Mutating a nanobody against a phage tail assembly protein

The target was a phage tail assembly protein from Neisseriaceae, or possibly one domain of it.

Target sequence: MAKLKFQPNPTFKLLVSVPIAGQLEDEEVTFTVKYLTRKQLGEMVEKADESLYDYLCRSLKYLVVGWDLDVEFNEQNLDILLDNYPQIPERFKDKYLKEYLGNAEKN

Starting nanobody: QVQLQESGGGLVQAGGSLRLSCAASGNIFVFLSLGWYRQAPGKEREFVAAISDSGKTYYADSVKGRFTISRDNAKNTVYLQMNSLKPEDTAVYYCASFFRTYWGQGTQVTVSS

Predicted structure:
Amino acid sequence: MAKLKFQPNPTFKLLVSVPIAGQLEDEEVTFTVKYLTRKQLGEMVEKADESLYDYLCRSLKYLVVGWDLDVEFNEQNLDILLDNYPQIPERFKDKYLKEYLGNAEKN
Amino acid sequence: QVQLQESGGGLVQAGGSLRLSCAASGNIFVFLSLGWYRQAPGKEREFVAAISDSGKTYYADSVKGRFTISRDNAKNTVYLQMNSLKPEDTAVYYCASFFRTYWGQGTQVTVSS
């Protein structure tokens, strides 16, 4: 059993499943995401004049620093991905929160 | 189980005041930041105010200067003080956790002219 690091890794991998129109099986993307401390997570608040979608997209863009897709990770390609698959922001936030709330489920 | 429970709604005359409460229980991550939202009949649910863990506050333009969000960490409760109420503030008011993941059941606020 590995010993707890006093300083967490700055990033971790997050597997997100995406429903595909006309297909029974979801497809997956693995993001590399920032590890936020409890205090940092507590500052991720909705701002005035945002839709839910805009809030979730802004949060995703803040957290994601990489992916396993066959195209270059950059802001333009991330915008294209989110436009192509508008289900991603909600699926992403559910998976991210699960890492904090569902630690017992991993064991 | 995560739960958010609103209270403090009611009927009030225009120009009056109400204080809403949102009590959080279950997981400490639910209380990290909370927001208030409202939905009038036939309209979409809209953002009202939010407060971060450190106490930074954000308000919709329509309520700035009239509404104040605050938190009491000892009670795991967030408040919405609503002053100078107008008939257009009539709505069901909901609290929700960050990312709008967990919701309360709502409390009715009715402002009569």
């Amino acid at each position: 059993m590995a010993k707890l690091k006093f300083q967490p890794n700055p990033t971790f991998k997050l597997l997100v499943s995406v429903p595909i129109a006309g297909q029974l099986e979801d497809e997956e993307v693995t993001f590399t995401v920032k590890y936020l401390t409890r205090k940092q997570l507590g500052e991720m608040v909705e701002k005035a004049d945002e839709s839910l979608y805009d809030y979730l997209c802004r949060s995703l863009k803040y957290l994601v620093v990489g992916w396993d897709l066959d195209v270059e990770f950059n802001e333009q390609n991330l915008d294209i991905l989110l436009d192509n698959y508008p289900q991603i922001p909600e699926r992403f936030k559910d998976k991210y929160l699960k890492e904090y709330l569902g630690n017992a489920e991993k064991n | 189980q995560v739960q958010l429970q609103e209270s403090g709604g009611g009927l009030v005359q225009a120009g009056g005041s109400l204080r809403l409460s949102c009590a959080a229980s279950g997981n400490i991550f639910v209380f990290l930041s909370l927001g208030w939202y409202r939905q009038a009949p036939g309209k979409e649910r809209e953002f009202v105010a939010a407060i971060s863990d450190s106490g930074k506050t954000y308000y919709a333009d329509s309520v700035k200067g009239r509404f104040t969000i605050s938190r009491d960490n000892a009670k795991n409760t967030v408040y919405l003080q609503m002053n100078s109420l107008k008939p257009e503030d009539t709505a069901v008011y909901y609290c929700a956790s960050f990312f709008r993941t967990y919701w309360g059941q709502g409390t009715q606020v009715t402002v009569s002219s």

Numbering ran sequentially along each chain, without an antibody scheme. The site on the target comprised a loop from Met44 to Glu50 and helical surfaces bearing charged residues (Arg38, Glu43, Lys93) and largely nonpolar ones (Leu41, Tyr55, Leu56, Leu97, Leu101).

All structures were modeled, and the effects on binding were estimates, untested by experiment. Each mutant was made from the current lead, initially the starting nanobody, and compared with it.

1. The mutation p.Ser33Ala removed the hydroxyl from a CDR1 serine that rested against target Val45. Predicted affinity was similar to that of the current lead, which stayed in place. Alanine only grazed target Gly42 and Val45, suggesting that the hydroxyl contributed little in this design.

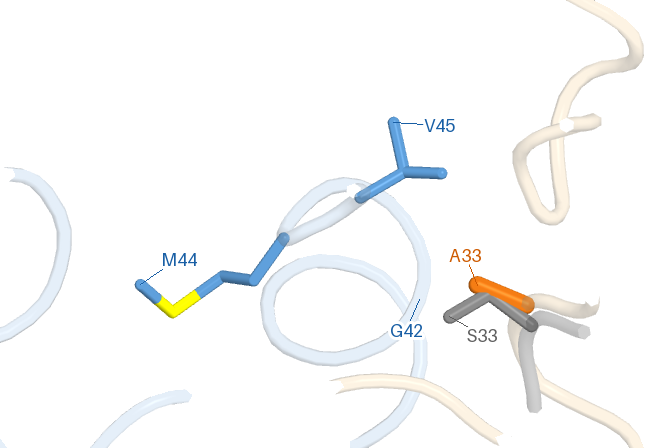
The site of p.Ser33Ala, with the old side chain gray, the new one orange and target Gly42, Met44 and Val45 blue. Only one of the repeated predictions is pictured each time, with dashes for its possible hydrogen bonds; the text counts only contacts that most of the models share.

2. In CDR3, p.Arg100Phe replaced an arginine that formed a salt bridge with target Glu46 and touched target Leu52. Bearing this substitution, the binder was predicted to bind far less strongly. No reliable pose emerged, but phenylalanine cannot pair with a carboxylate, so losing the salt bridge was a plausible cause.

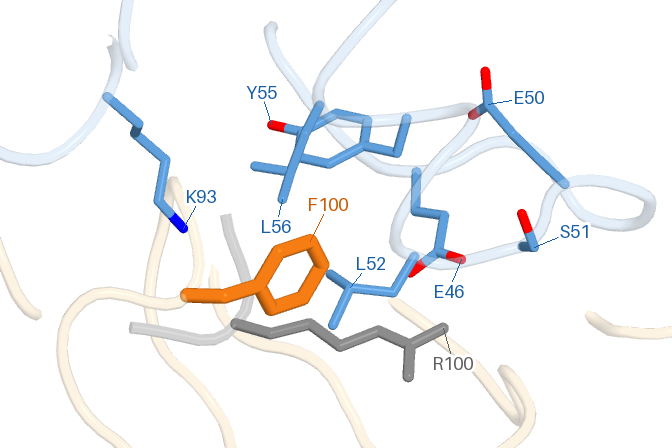
The p.Arg100Phe mutation near target Glu46, Leu52, Tyr55 and Lys93.

3. Next door, p.Thr101Ser trimmed a methyl group from a threonine that hydrogen-bonded to target Lys93 and leaned on target Leu97. The mutant's computed affinity came out about even with the current lead, and threonine stayed. Serine kept the hydrogen bond and lost the Leu97 contact, which therefore seemed dispensable.

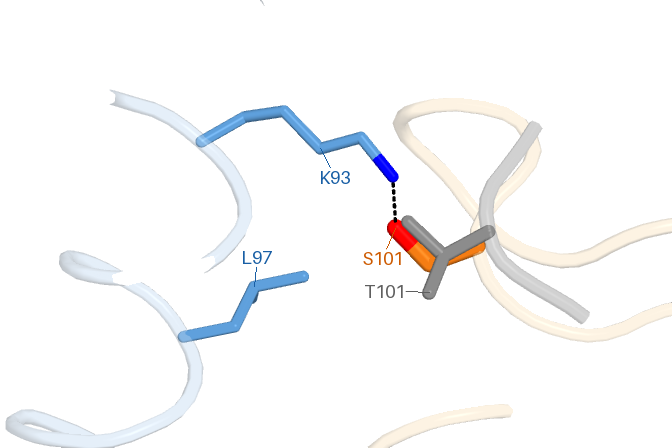
The p.Thr101Ser mutation beside target Lys93 and Leu97.

4. In CDR2, p.Ser52Trp put a bulky indole in place of a serine that touched and hydrogen-bonded to target Glu43. This sharply reduced predicted binding. The mutant could not be placed with confidence; probably tryptophan was too large for a position so close to the target.

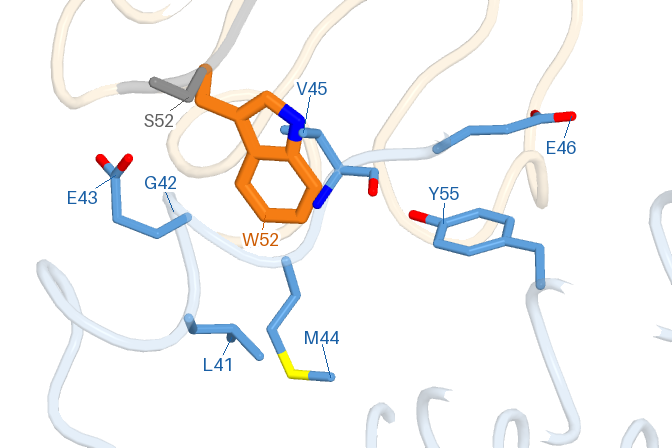
The p.Ser52Trp mutant laid onto the earlier design's pose, with target Leu41 to Glu46 and Tyr55.

5. The mutation p.Asp53Leu removed a CDR2 charge that paired with target Arg38 but lay near the like charge of target Glu43. The aspartate also touched target Gly42, with a hydrogen bond between their backbones. Predicted affinity was higher, and this mutant became the current lead. Leucine preserved both Gly42 interactions, while binder Ser33 gained a hydrogen bond to the backbone of target Met44. That bond and relief from charge repulsion may have outweighed the lost salt bridge.

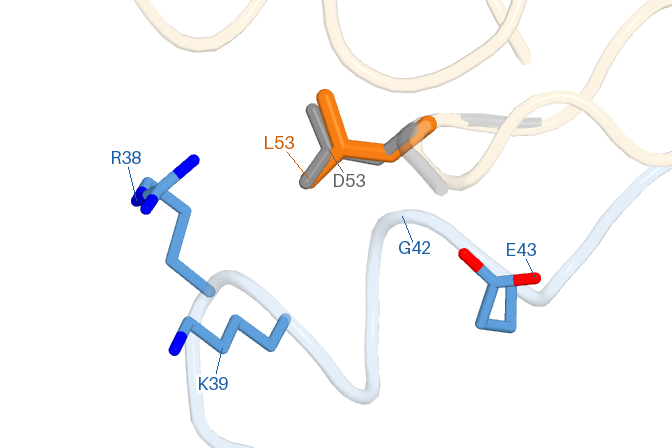
The p.Asp53Leu mutation with target Arg38, Lys39, Gly42 and Glu43.

6. With p.Arg100Thr, a short polar residue replaced the CDR3 arginine that reached target Glu46 and Leu52. The resulting binder was expected to bind much less strongly. Threonine made neither contact and merely brushed target Lys93. Binder Phe98 and Phe99 gained contacts, but binder Leu32, Ser33 and Ser52 lost some. Together with the phenylalanine result, this pointed to a need for arginine's reach and positive charge.

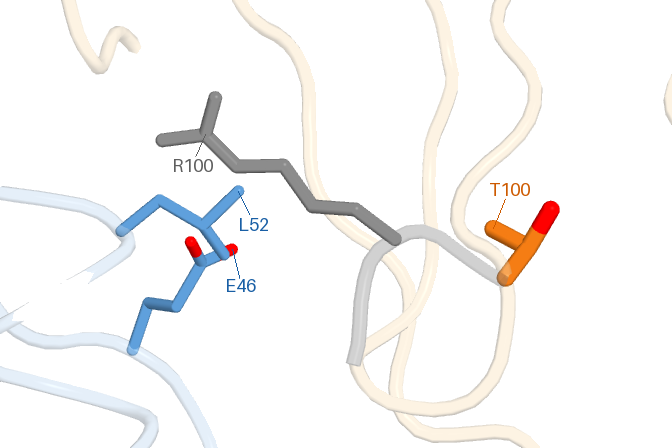
The p.Arg100Thr mutation with target Glu46 and Leu52.

7. In CDR2, p.Lys56Arg exchanged one positive side chain for another where lysine scarcely reached target Glu43. Modeled affinity came out roughly level with the current lead, so lysine was retained. Arginine made the same marginal contact, apparently too peripheral to matter.

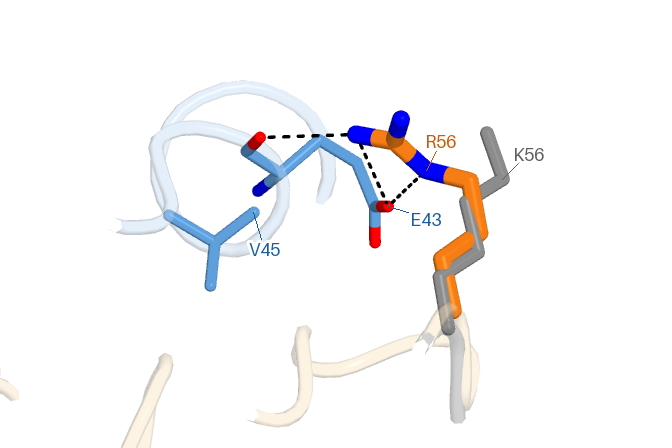
The p.Lys56Arg mutation near target Glu43 and Val45.

8. The mutation p.Phe99Lys replaced a CDR3 ring nestled among target Tyr55, Leu56, Ser59, Lys93 and Leu97. In this binder, it greatly reduced predicted binding. Modeling gave no dependable pose. Lysine presumably sacrificed the aromatic packing while bringing a positive charge into a largely nonpolar pocket beside target Lys93.

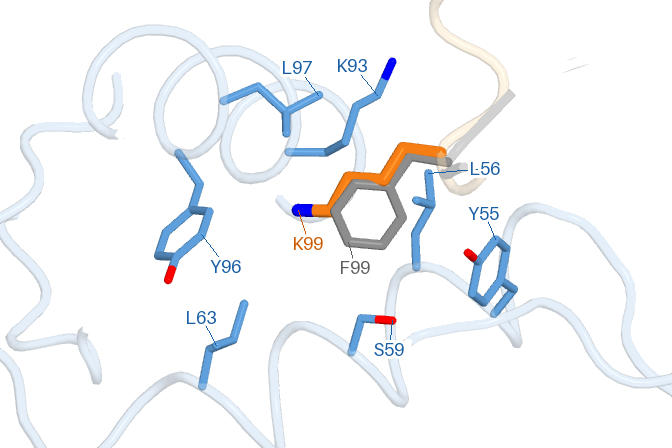
The p.Phe99Lys mutant laid onto the earlier design's pose, among target Tyr55, Leu56, Ser59, Lys93 and Leu97.

9. In CDR2, p.Leu53Glu placed an acid where leucine lay against target Gly42 and shared a backbone hydrogen bond with it. Predicted affinity was far lower than the current lead's. Glutamate kept those interactions and formed a salt bridge with target Arg38, but binder Ser33 lost its hold on target Met44 and Val45. As with aspartate, an acid near target Glu43 seemed to cost more than its salt bridge returned.

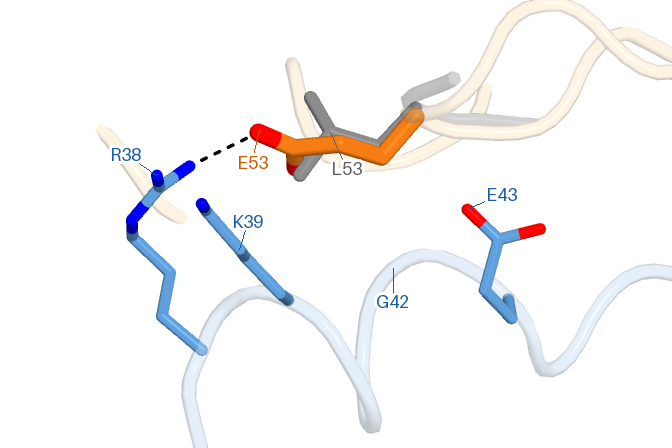
The p.Leu53Glu mutation with target Arg38, Lys39, Gly42 and Glu43.

10. The mutation p.Tyr58Leu removed a CDR2 ring that lay across target Val45 and Lys47. Bearing leucine, the binder was predicted to bind with about unchanged strength, and the current lead stood. Leucine touched target Lys47 and Ala48, while some packing elsewhere lapsed. The ring thus appeared unnecessary.

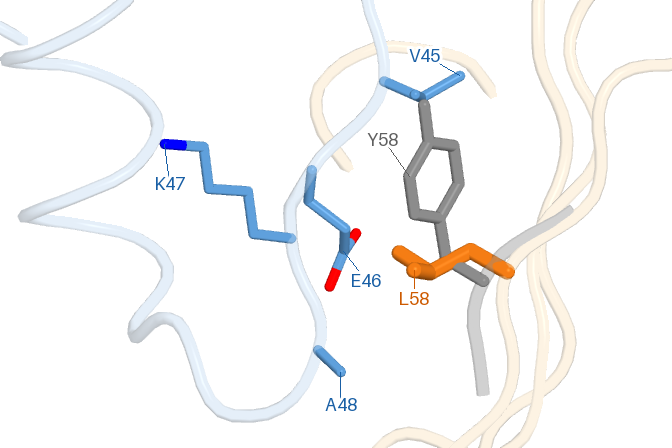
The p.Tyr58Leu mutation along target Val45 to Ala48.

11. In CDR1, p.Leu32Phe enlarged a side chain that contacted target Arg38 and Leu41. Set against the current lead, its computed affinity came out behind. Phenylalanine kept target Leu41 and reached target Leu97 and Leu101, and binder Val30 and Phe31 gained contacts, but binder Phe29 lost target Tyr100 and Leu101. The larger ring probably rearranged CDR1 at the expense of more useful packing.

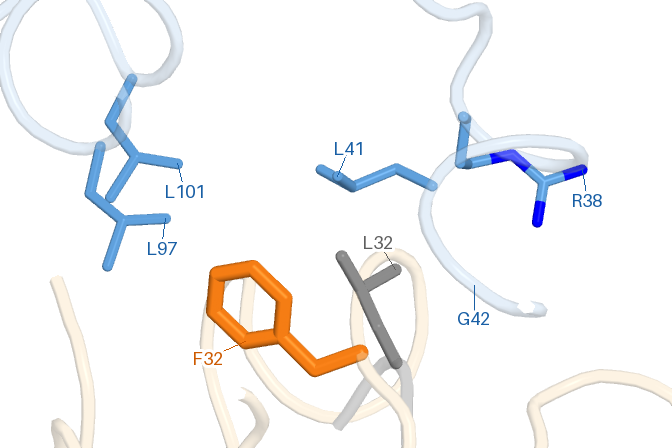
The p.Leu32Phe mutation among target Arg38, Leu41, Leu97 and Leu101.

12. With p.Tyr58Asn, a small amide replaced the CDR2 tyrosine resting on target Val45 and Lys47. This boosted predicted binding, and the mutant, also carrying Leu53, became the current lead. Asparagine still touched target Lys47 and hydrogen-bonded to the backbone of target Glu46. That bond, impossible for a leucine side chain, likely explained the gain despite losses elsewhere, including binder Phe99's backbone hydrogen bond to target Tyr55.

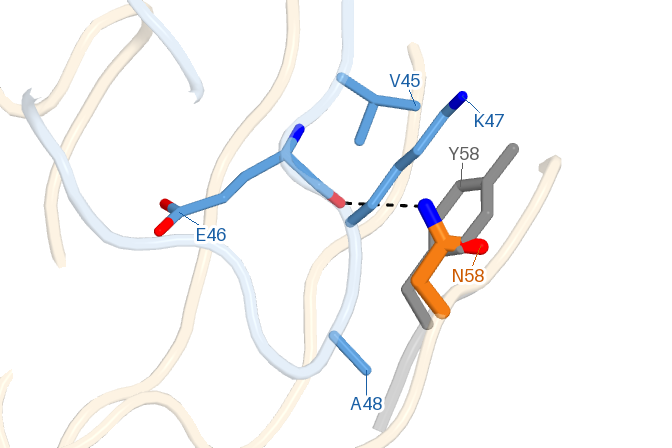
The p.Tyr58Asn mutation along target Val45 to Ala48.

13. The mutation p.Phe31Leu shrank a CDR1 residue that had no consistent target contact. Predicted affinity was similar, and the current lead was kept. Leucine likewise found no steady partner, which probably explained the tolerance, although binder Thr101 regained contact with target Leu97.

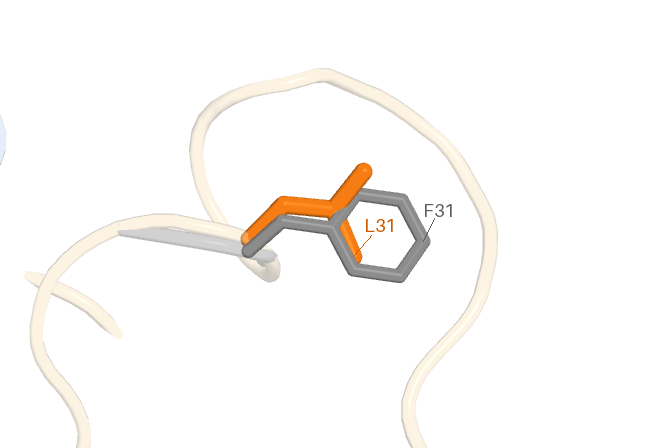
The p.Phe31Leu mutation, with no target residue near enough to draw.

14. In CDR2, p.Leu53Tyr introduced a phenol ring where leucine met target Gly42. With this substitution, the binder was expected to bind less strongly. Tyrosine retained the Gly42 interactions, hydrogen-bonded to target Arg38 and touched target Lys39. These added contacts did not explain the decline.

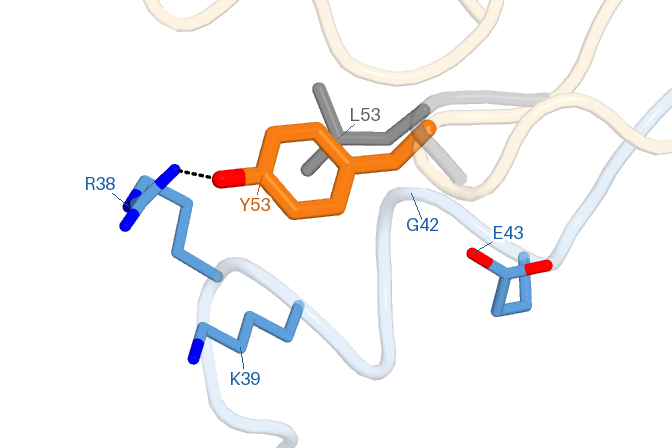
The p.Leu53Tyr mutation with target Arg38, Lys39, Gly42 and Glu43.

15. The mutation p.Leu53Trp replaced the same leucine on target Gly42 with a still larger ring. Modeled affinity came out far behind the current lead. Tryptophan kept the Gly42 interactions and reached target Lys39, but binder Ser33 lost its contacts with target Met44 and Val45, as it had with glutamate. Bulk here may have disturbed the neighboring fit against the target loop.

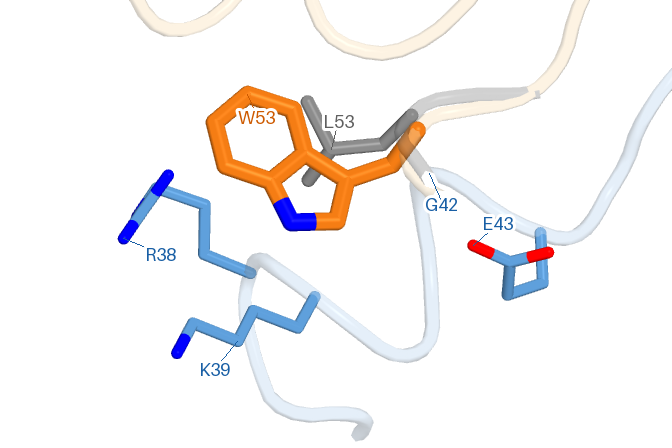
The p.Leu53Trp mutation with target Arg38, Lys39, Gly42 and Glu43.

16. With p.Ser52Lys, a long positive side chain replaced the CDR2 serine that hydrogen-bonded to target Glu43 and touched target Val45. The change severely reduced predicted binding and left no trustworthy pose. Although lysine could in principle pair with Glu43, this result and the tryptophan one suggested that space was limiting.

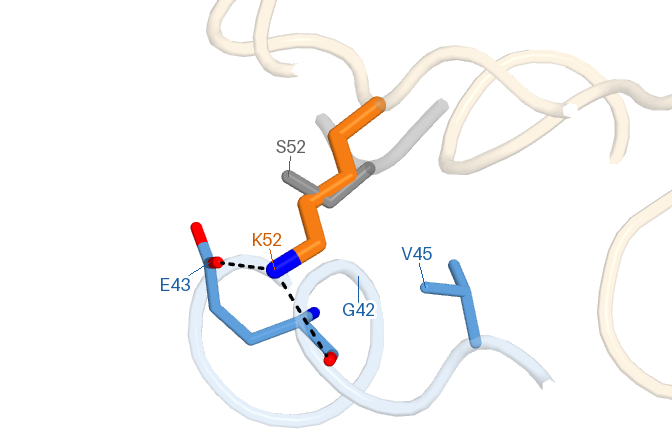
The p.Ser52Lys mutation near target Gly42, Glu43 and Val45.

17. In CDR1, p.Ser33Arg replaced the serine that now hydrogen-bonded to the backbone of target Met44 and rested on target Val45. Predicted affinity was far lower. Arginine touched Val45 and formed a salt bridge with target Glu46, but the Met44 bond vanished, and binder Leu32, Phe47 and Ser52 lost contacts along target Gly42 to Lys47. Since alanine had been tolerated earlier, crowding seemed the likely cause.

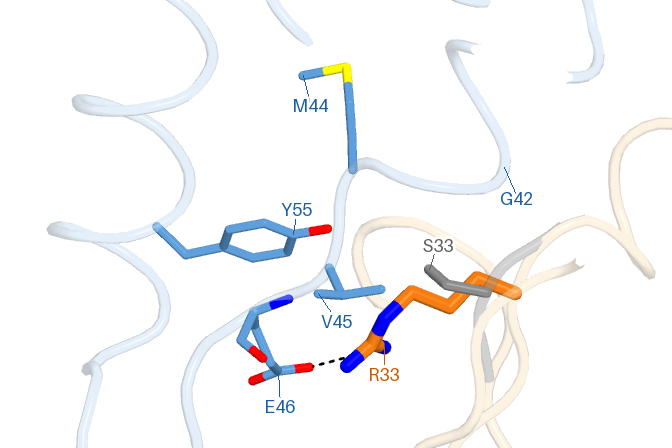
The p.Ser33Arg mutation among target Gly42, Met44, Val45, Glu46 and Tyr55.

The best design carried p.Asp53Leu and p.Tyr58Asn. Its interface was modeled with confidence, and it was predicted to bind far better than the starting nanobody.

Final sequence: QVQLQESGGGLVQAGGSLRLSCAASGNIFVFLSLGWYRQAPGKEREFVAAISLSGKTNYADSVKGRFTISRDNAKNTVYLQMNSLKPEDTAVYYCASFFRTYWGQGTQVTVSS

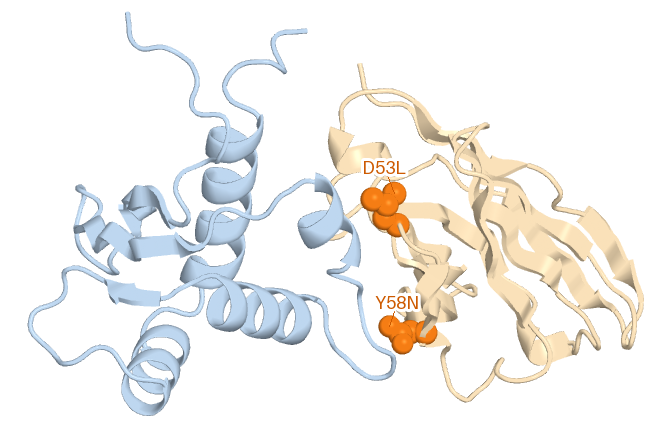
The final complex, with the target pale blue, the binder pale orange and the side chains from p.Asp53Leu and p.Tyr58Asn as orange spheres.

Overall, the predictions favored a binder with aromatic Phe99 against the target's nonpolar helical patch and long, positive Arg100 paired with target Glu46. Along target Gly42 to Lys47, they favored small residues at binder positions 33 and 52, a moderately sized, uncharged leucine at 53, and an asparagine at 58 that hydrogen-bonded to the target backbone. Leucine was preferred to phenylalanine at binder position 32, where it left binder Phe29 against target Tyr100 and Leu101, while the conservative changes at binder positions 31, 56 and 101 made little difference. The predictions argued against large residues at 33 or 52, acids or aromatic rings at 53, lysine at 99 and loss of the arginine at 100. A new salt bridge did not improve predicted binding when it came at the cost of the binder's close fit along the target loop.